# A minibinder on the strands and helices of an Hcy-binding domain

The binder covered a stretch of β-strands, together with the helices and loops beside them, on a bacterial Hcy-binding domain-containing protein. This surface was largely hydrophobic, with charged side chains scattered among the nonpolar ones.

Target sequence: MNSNFRDLLKTKEPIIFDGAMGTSLQSAGLPLGTAPEEWNLSHPERVRRVHISYVETGVDVIETNTFGANRVKLEKYKLGRMIDEINRKGVQIARQASSSCLVGASVGPLGVLIEPRGDFSQDEAFLAFKEQIEAL

Starting minibinder, 92 residues: QFPDVELALVVEEDDDGTPVLKLEVRVGGKEFSVEFPFVSDFFNVVILYDDDDPNDFVLVVKDGDSVVAFVFDGDDDDDVEVRVLDFRVVFR

This is the structural model for those sequences.
């Protein structure tokens, strides 16, 4: 599946990525104040439909619905216990939406400042991302 | 299997108080960092990897209109290829 990404990088320009997942989910009914990534669990069929709509436009890469699926952001939604499942399902849903597109695992920032201005050290940031990345 | 890589995608303030996006990567006992201007609300890293060969992966850093790819070959850390990608985003 992703084993062909090096060949694509050598042979195709431009490489076409899908658009914003959060905006697409809002158009599909995501309530304000709901983590988009929670829909990997509660409404996987809606997430899949968004992926499929991008696949149908001919993109080369679709990104998983996991942008904010780190502990720092998910705890604000009381979803900290679901980090592994949210990320794993995000990848599964994207892979199920297409056999031909490359699937890219999306990782976004924690949403907090790092030292010296914020509460998080560099090591704490690495640990938070490691938790998400190991689930992917 | 996911690649044996540690990364952090953080926002820091520089000495002038200007926000800076920073990607820090640790792989194979080595580390590097890359700083980007804070330009877009949609900054992220997209990881392309192969379950069968977790030491081969690509980090695609997206920051607004700019896309930079870091291509990692598990056998040769000095052979990190950097590509500026011409990309399109499909809006609906």
């Amino acid at each position: 599946m992703n084993s062909n990404f090096r060949d694509l990088l050598k042979t195709k320009e431009p490489i076409i990525f899908d658009g914003a997942m959060g905006t697409s989910l809002q158009s599909a009914g995501l309530p304000l104040g709901t983590a988009p990534e929670e829909w990997n669990l509660s409404h996987p069929e809606r997430v899949r439909r968004v992926h499929i709509s991008y696949v149908e436009t001919g993109v080369d890469v679709i990104e998983t619905n996991t942008f904010g699926a780190n502990r720092v952001k998910l705890e604000k939604y009381k979803l900290g216990r679901m980090i592994d499942e949210i990320n794993r399902k995000g990848v599964q849903i994207a892979r199920q939406a297409s056999s031909s597109c490359l699937v890219g695992a999306s990782v976004g920032p924690l949403g907090v400042l790092i030292e010296p201005r914020g509460d998080f050290s560099q090591d704490e940031a690495f640990l938070a991302f490691k938790e998400q990345i190991e689930a992917l | 299997q996911f690649p044996d890589v540690e990364l952090a995608l953080v926002v820091e303030e520089d000495d002038d108080g200007t926000p800076v996006l920073k990607l820090e990567v640790r792989v194979g006992g080595k580390e590097f960092s890359v700083e980007f201007p804070f330009v877009s609300d949609f900054f992220n890293v997209v990881i392309l990897y192969d379950d069968d060969d977790p030491n081969d992966f690509v980090l695609v850093v997206k920051d607004g209109d700019s896309v930079v790819a870091f291509v990692f070959d598990g056998d040769d850390d000095d052979d990190v290829e950097v590509r500026v990608l011409d990309f399109r985003v499909v809006f609906r």

All structures and effects on binding described here were computed rather than measured, and they may be mistaken.

## Trial 1: R26W

R26W was predicted to render the binder far less potent at binding the target. Arg26, on the binder's second strand, had formed a salt bridge with target Asp123 and rested against target Phe126. Tryptophan cannot pair charges, which may explain the loss, but the variant could not be placed reliably. The starting design remained the current lead.

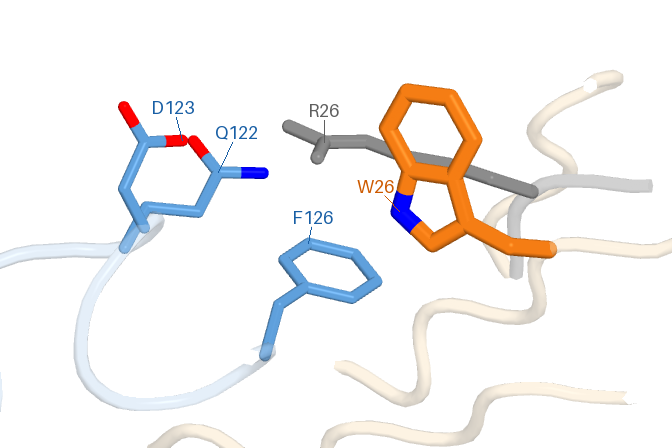
R26W laid onto the earlier pose near target Gln122, Asp123 and Phe126, with the old side chain gray, the new one orange and target residues blue. Throughout, dashed lines are the polar contacts of just the one model drawn; the text follows the consensus of the predictions, so the two can differ.

## Trial 2: I47F

Compared with the current lead, the binder carrying I47F showed essentially no change in predicted affinity. This fourth-strand residue kept its backbone hydrogen bond to target Ala105, and the ring added packing against target Ala105 and Ile133. The extra contact brought no evident benefit, and isoleucine stayed.

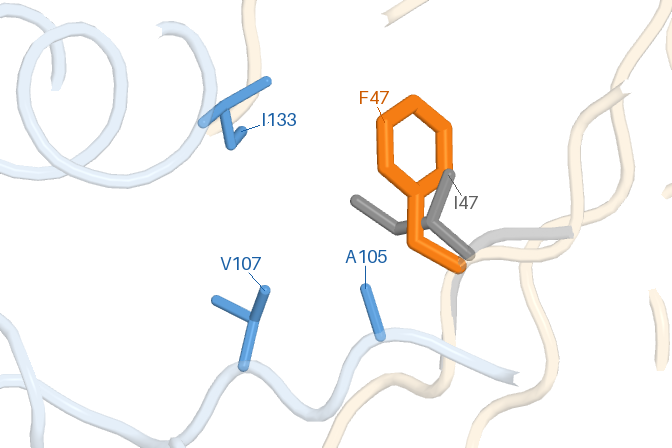
I47F beside target Ala105, Val107 and Ile133.

## Trial 3: A8V

With A8V, the complex was predicted to form less readily, and the mutation was dropped. Ala8, on the binder's first strand, had nestled against target Ala125, Phe126 and Phe129. Valine branches right beside the backbone and may have fitted poorly against that helix, although there was no dependable model to confirm it.

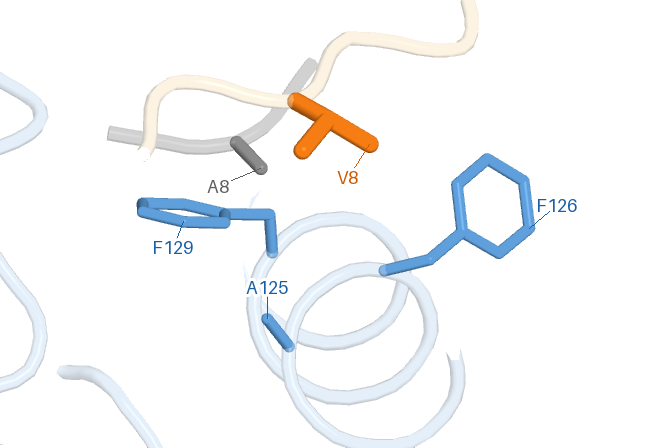
A8V with target Ala125, Phe126 and Phe129.

## Trial 4: E6L

The E6L variant showed poorer predicted binding and was set aside. Binder Glu6, also on the first strand, had lain against target Phe126. Leucine would seem a reasonable partner for an aromatic ring, but the variant's placement was uncertain, and the old contact does not explain the loss.

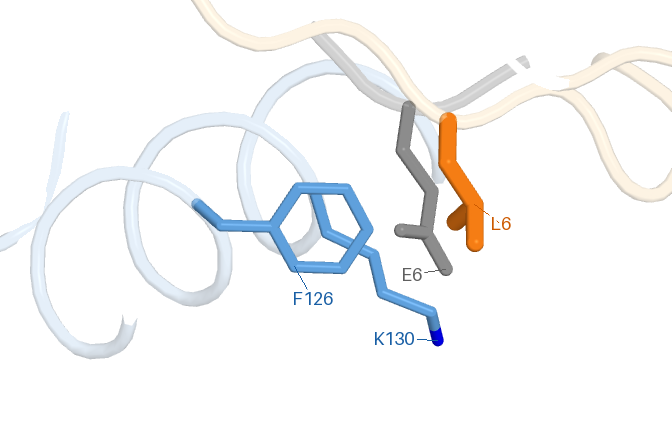
E6L near target Phe126 and Lys130.

## Trial 5: Y49R

Y49R was predicted to make the binder more potent, and the variant became the current lead. This fourth-strand position kept its backbone hydrogen bond to target Asn2. Nearby, binder Asp51 gained packing and a hydrogen bond with Asn2, and binder Leu48 reached target Gly104, suggesting that the benefit came through the neighbors.

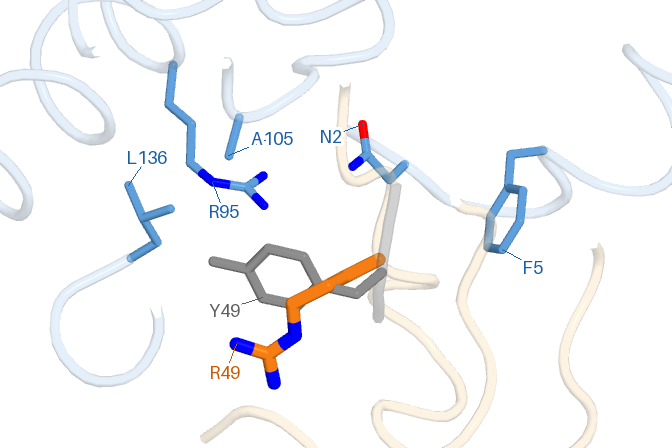
Y49R among target Asn2, Phe5, Arg95, Ala105 and Leu136.

## Trial 6: F2L

Relative to the current lead, the binder with F2L lost predicted affinity, so phenylalanine stayed. Binder Phe2, in a loop, had leaned on target Ile133, whereas leucine found no lasting contact, perhaps for lack of reach. Binder Asp51 also lost its hydrogen bond to target Asn2.

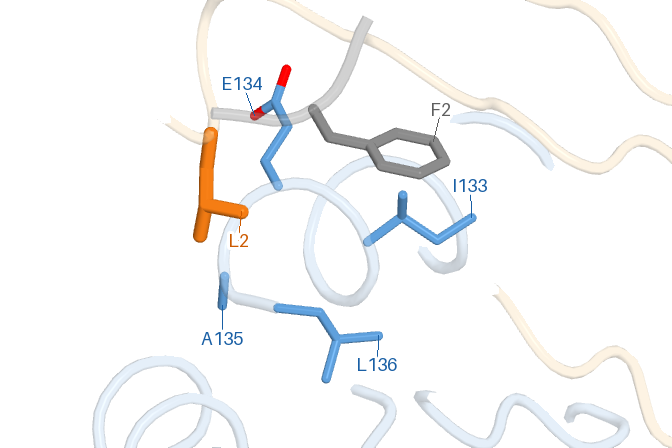
F2L beside target Ile133, Glu134, Ala135 and Leu136.

## Trial 7: R88P

Upon R88P, the modelled complex formed more readily, and the mutation was carried forward. Proline preserved this loop position's contact with target Pro14 but gave up backbone hydrogen bonds to target Ile15 and Phe17. Binder Asp86 and Val90 lost backbone bonds too, while binder Phe43 gained contact with target Pro109. These changes hardly explain an improvement; proline may have helped by stiffening the loop.

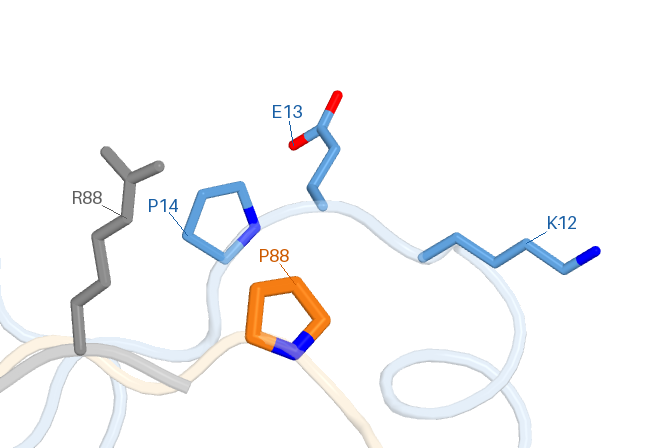
R88P near target Lys12, Glu13 and Pro14, with the old binder laid onto the new pose.

## Trial 8: V45F

The V45F variant bound more poorly in the prediction and was discarded. This fourth-strand residue retained its backbone hydrogen bond to target Val107, and its ring met target Val107, Phe129 and Ile133. However, binder Leu7 lost contact with Phe129, so the ring may have competed for space already well used.

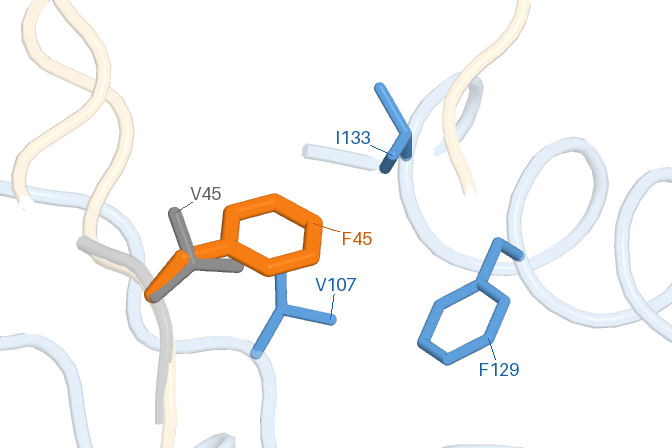
V45F with target Val107, Phe129 and Ile133.

## Trial 9: F42D+L48F

F42D+L48F left the binder's predicted potency about the same. Binder Phe42, in a loop, had only grazed target Phe67, and aspartate made no consistent contact. On the fourth strand, binder Phe48 extended beyond target Gly104 to Phe5, Phe17, Val61 and Val103. Meanwhile, binder Arg49 and Asp51 let go of target Asn2, possibly offsetting that packing. The pair was not adopted.

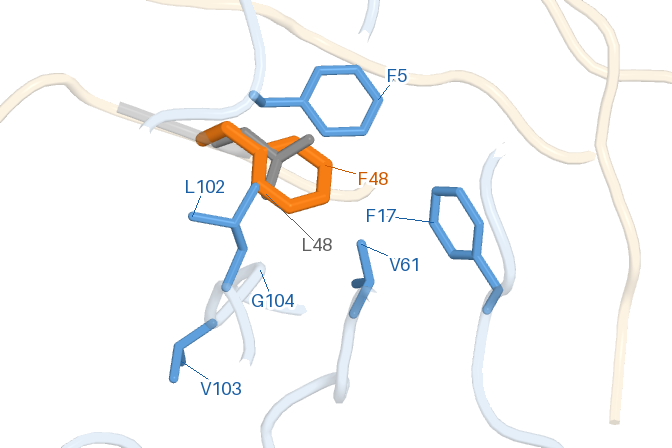
L48F among target Phe5, Phe17, Val61, Leu102, Val103 and Gly104.

## Trial 10: F43A

Against the current lead, the binder carrying F43A gained predicted affinity and took its place. The ring in this binder loop had rested on target Pro109, which alanine merely brushed. Binder Leu9 gained a backbone hydrogen bond to target Leu110, and binder Val10 packed against the same residue. Removing bulk plausibly let the first strand settle onto this target loop.

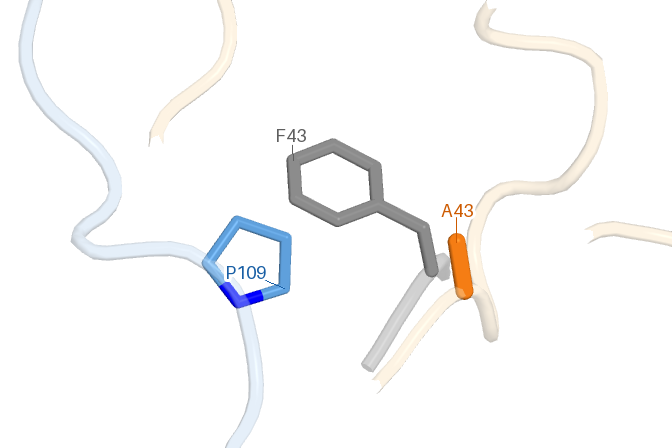
F43A next to target Pro109.

## Trial 11: D73E

With D73E, the complex was expected to form about as readily as before, and aspartate stayed. The longer side chain on the binder's sixth strand turned a marginal contact with target Arg6 into a salt bridge. Such pairs often return little once the cost of displacing water is paid, which may have applied here.

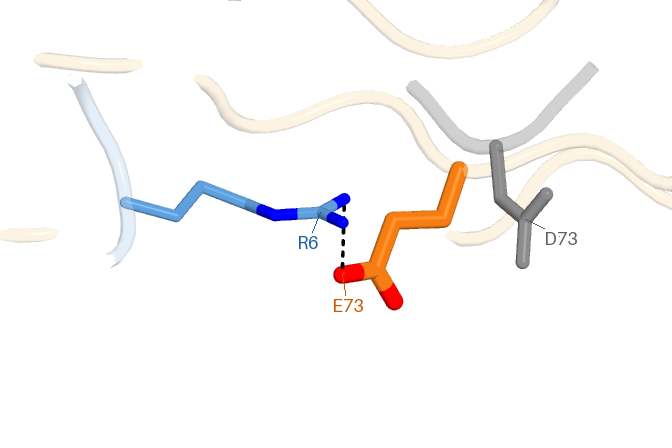
D73E beside target Arg6.

## Trial 12: L48F+R92Q

The L48F+R92Q variant showed better predicted binding and became the current lead. Binder Phe48 again filled the hydrophobic patch around target Phe5, Phe17 and Val61. At the binder's C-terminus, Gln92 kept arginine's contacts with target Tyr54, Thr57 and Val59, adding packing on target Ile16 and a backbone hydrogen bond to Phe17. Neither mutation was tested alone, so the credit belongs to the pair.

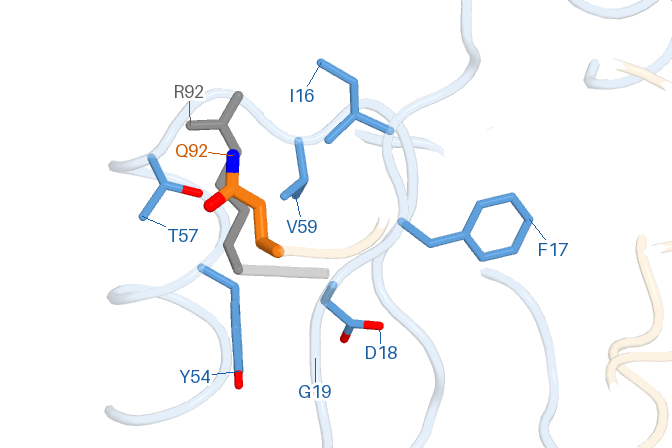
R92Q with target Ile16, Phe17, Asp18, Gly19, Tyr54, Thr57 and Val59.

## Trial 13: V71E

V71E made the binder neither appreciably more nor less potent in the prediction, and it was not kept. Val71, on the binder's sixth strand, had skimmed target Arg6 and Leu9; glutamate lay against Arg6 and formed a salt bridge. As with D73E, offering that arginine an acidic partner yielded no net advantage.

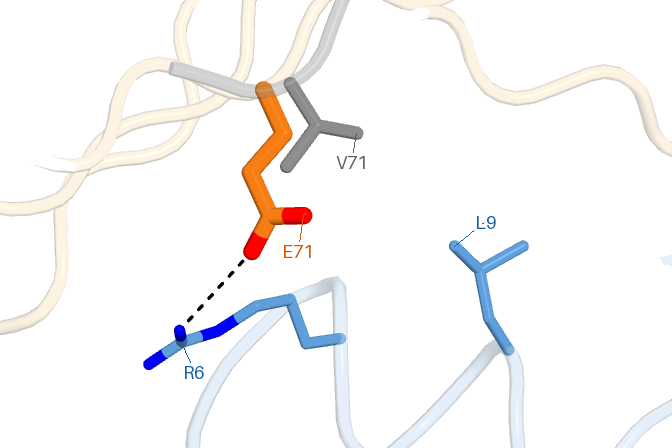
V71E near target Arg6 and Leu9.

## Trial 14: A8M+F42D+G74R

Compared with the current lead, the binder carrying A8M+F42D+G74R showed a gain in computed affinity, and all three mutations were retained. Binder Met8 kept alanine's contacts and also reached target Ile114 and Gln122. Being flexible and unbranched, it may have fitted where valine had not. Binder Asp42 scarcely met target Phe67, and binder Arg74, on the sixth strand, had no stable target partner. The contacts point toward methionine, but its contribution was not isolated.

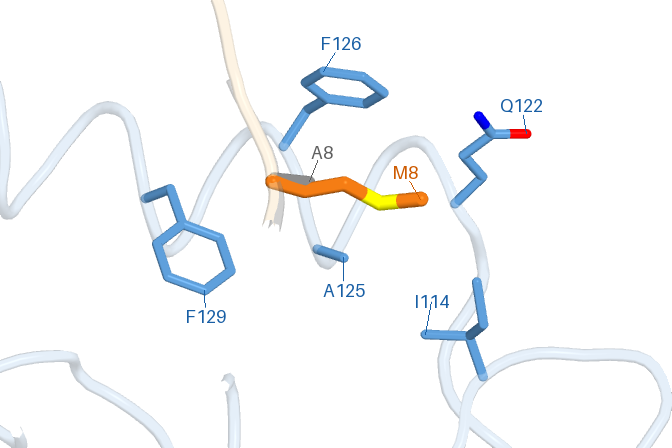
A8M among target Ile114, Gln122, Ala125, Phe126 and Phe129.

## Trial 15: E24I

Upon E24I, the modelled complex formed about as readily, leaving the current lead unchanged. Both side chains at this second-strand position lay against target Phe126, suggesting that the contact did not depend on charge.

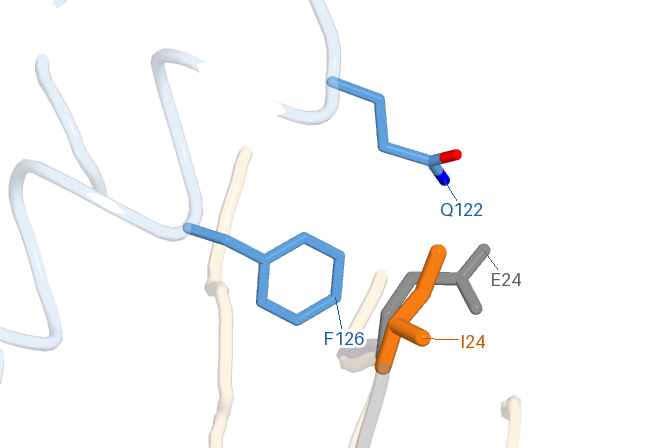
E24I beside target Gln122 and Phe126.

## Trial 16: R26P+E31A+F57V

The R26P+E31A+F57V variant showed far poorer predicted binding and was rejected. Binder Pro26 lost arginine's hold on target Asp123 and Phe126, and may also have distorted the second strand; binder Met8 lost target Ile114, Ala125 and Phe129. On the binder's third strand, Ala31 gave up a faint contact with target Gln122, while on the fifth, Val57 retained the backbone bond to target Arg6. R26P is the likeliest cause given the R26W result, though the three effects were not separated.

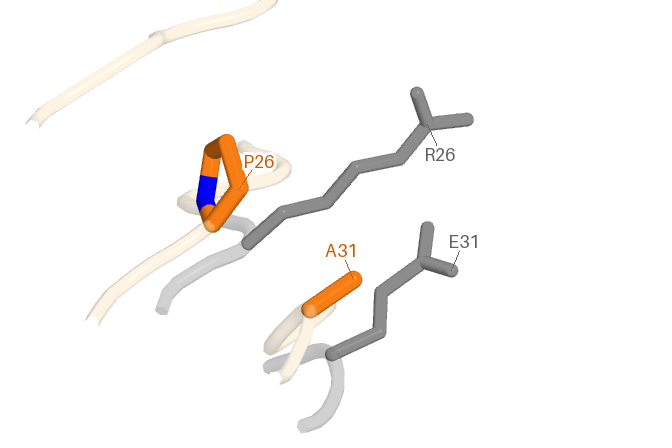
R26P+E31A with the old binder laid onto the new pose and no target residue near enough to draw.

## The final design: A8M+F42D+F43A+L48F+Y49R+G74R+R88P+Q92 from R92Q

The best design came from trial 14. It was predicted to bind far better than the starting minibinder, and its interface was modelled with confidence.

Final sequence: QFPDVELMLVVEEDDDGTPVLKLEVRVGGKEFSVEFPFVSDDANVVIFRDDDDPNDFVLVVKDGDSVVAFVFDRDDDDDVEVRVLDFPVVFQ

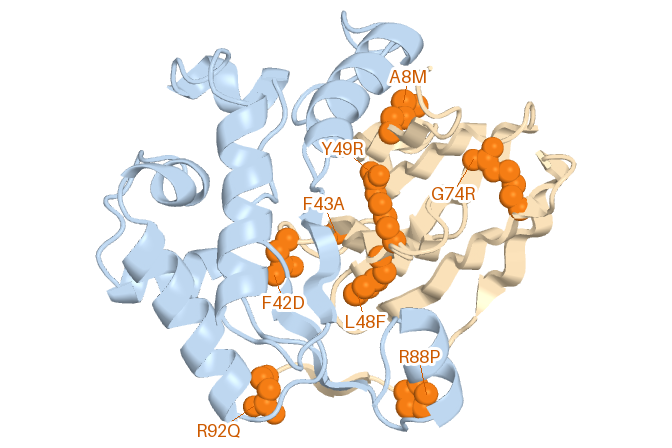
The whole final complex, with the target pale blue, the binder pale orange and side chains that differ from the start as orange spheres.

## What this target wants from a binder

The predictions favored backbone pairing supported by hydrophobic packing. Binder Val45 and Ile47 paired with target Val107 and Ala105, binder Leu9 with target Leu110, and binder Pro88, Val90 and Gln92 with target Ile15 and Phe17. Binder Phe48 covered the patch around target Phe5 and Phe17, while binder Asn44 and Lys62 supplied polar partners for target Glu63.

Against the target helix bearing Phe126, the favored binder residues were glutamate at 6, leucine at 7, an unbranched side chain at 8, and arginine at 26 to meet target Asp123. Elsewhere on the binder, the predictions preferred phenylalanine at 2, a small residue at 43, arginine at 49 and proline at 88.

They argued against replacing binder Arg26, or placing leucine at 2 or 6, valine at 8 or phenylalanine at 45. Extra salt bridges to target Arg6 brought no predicted gain.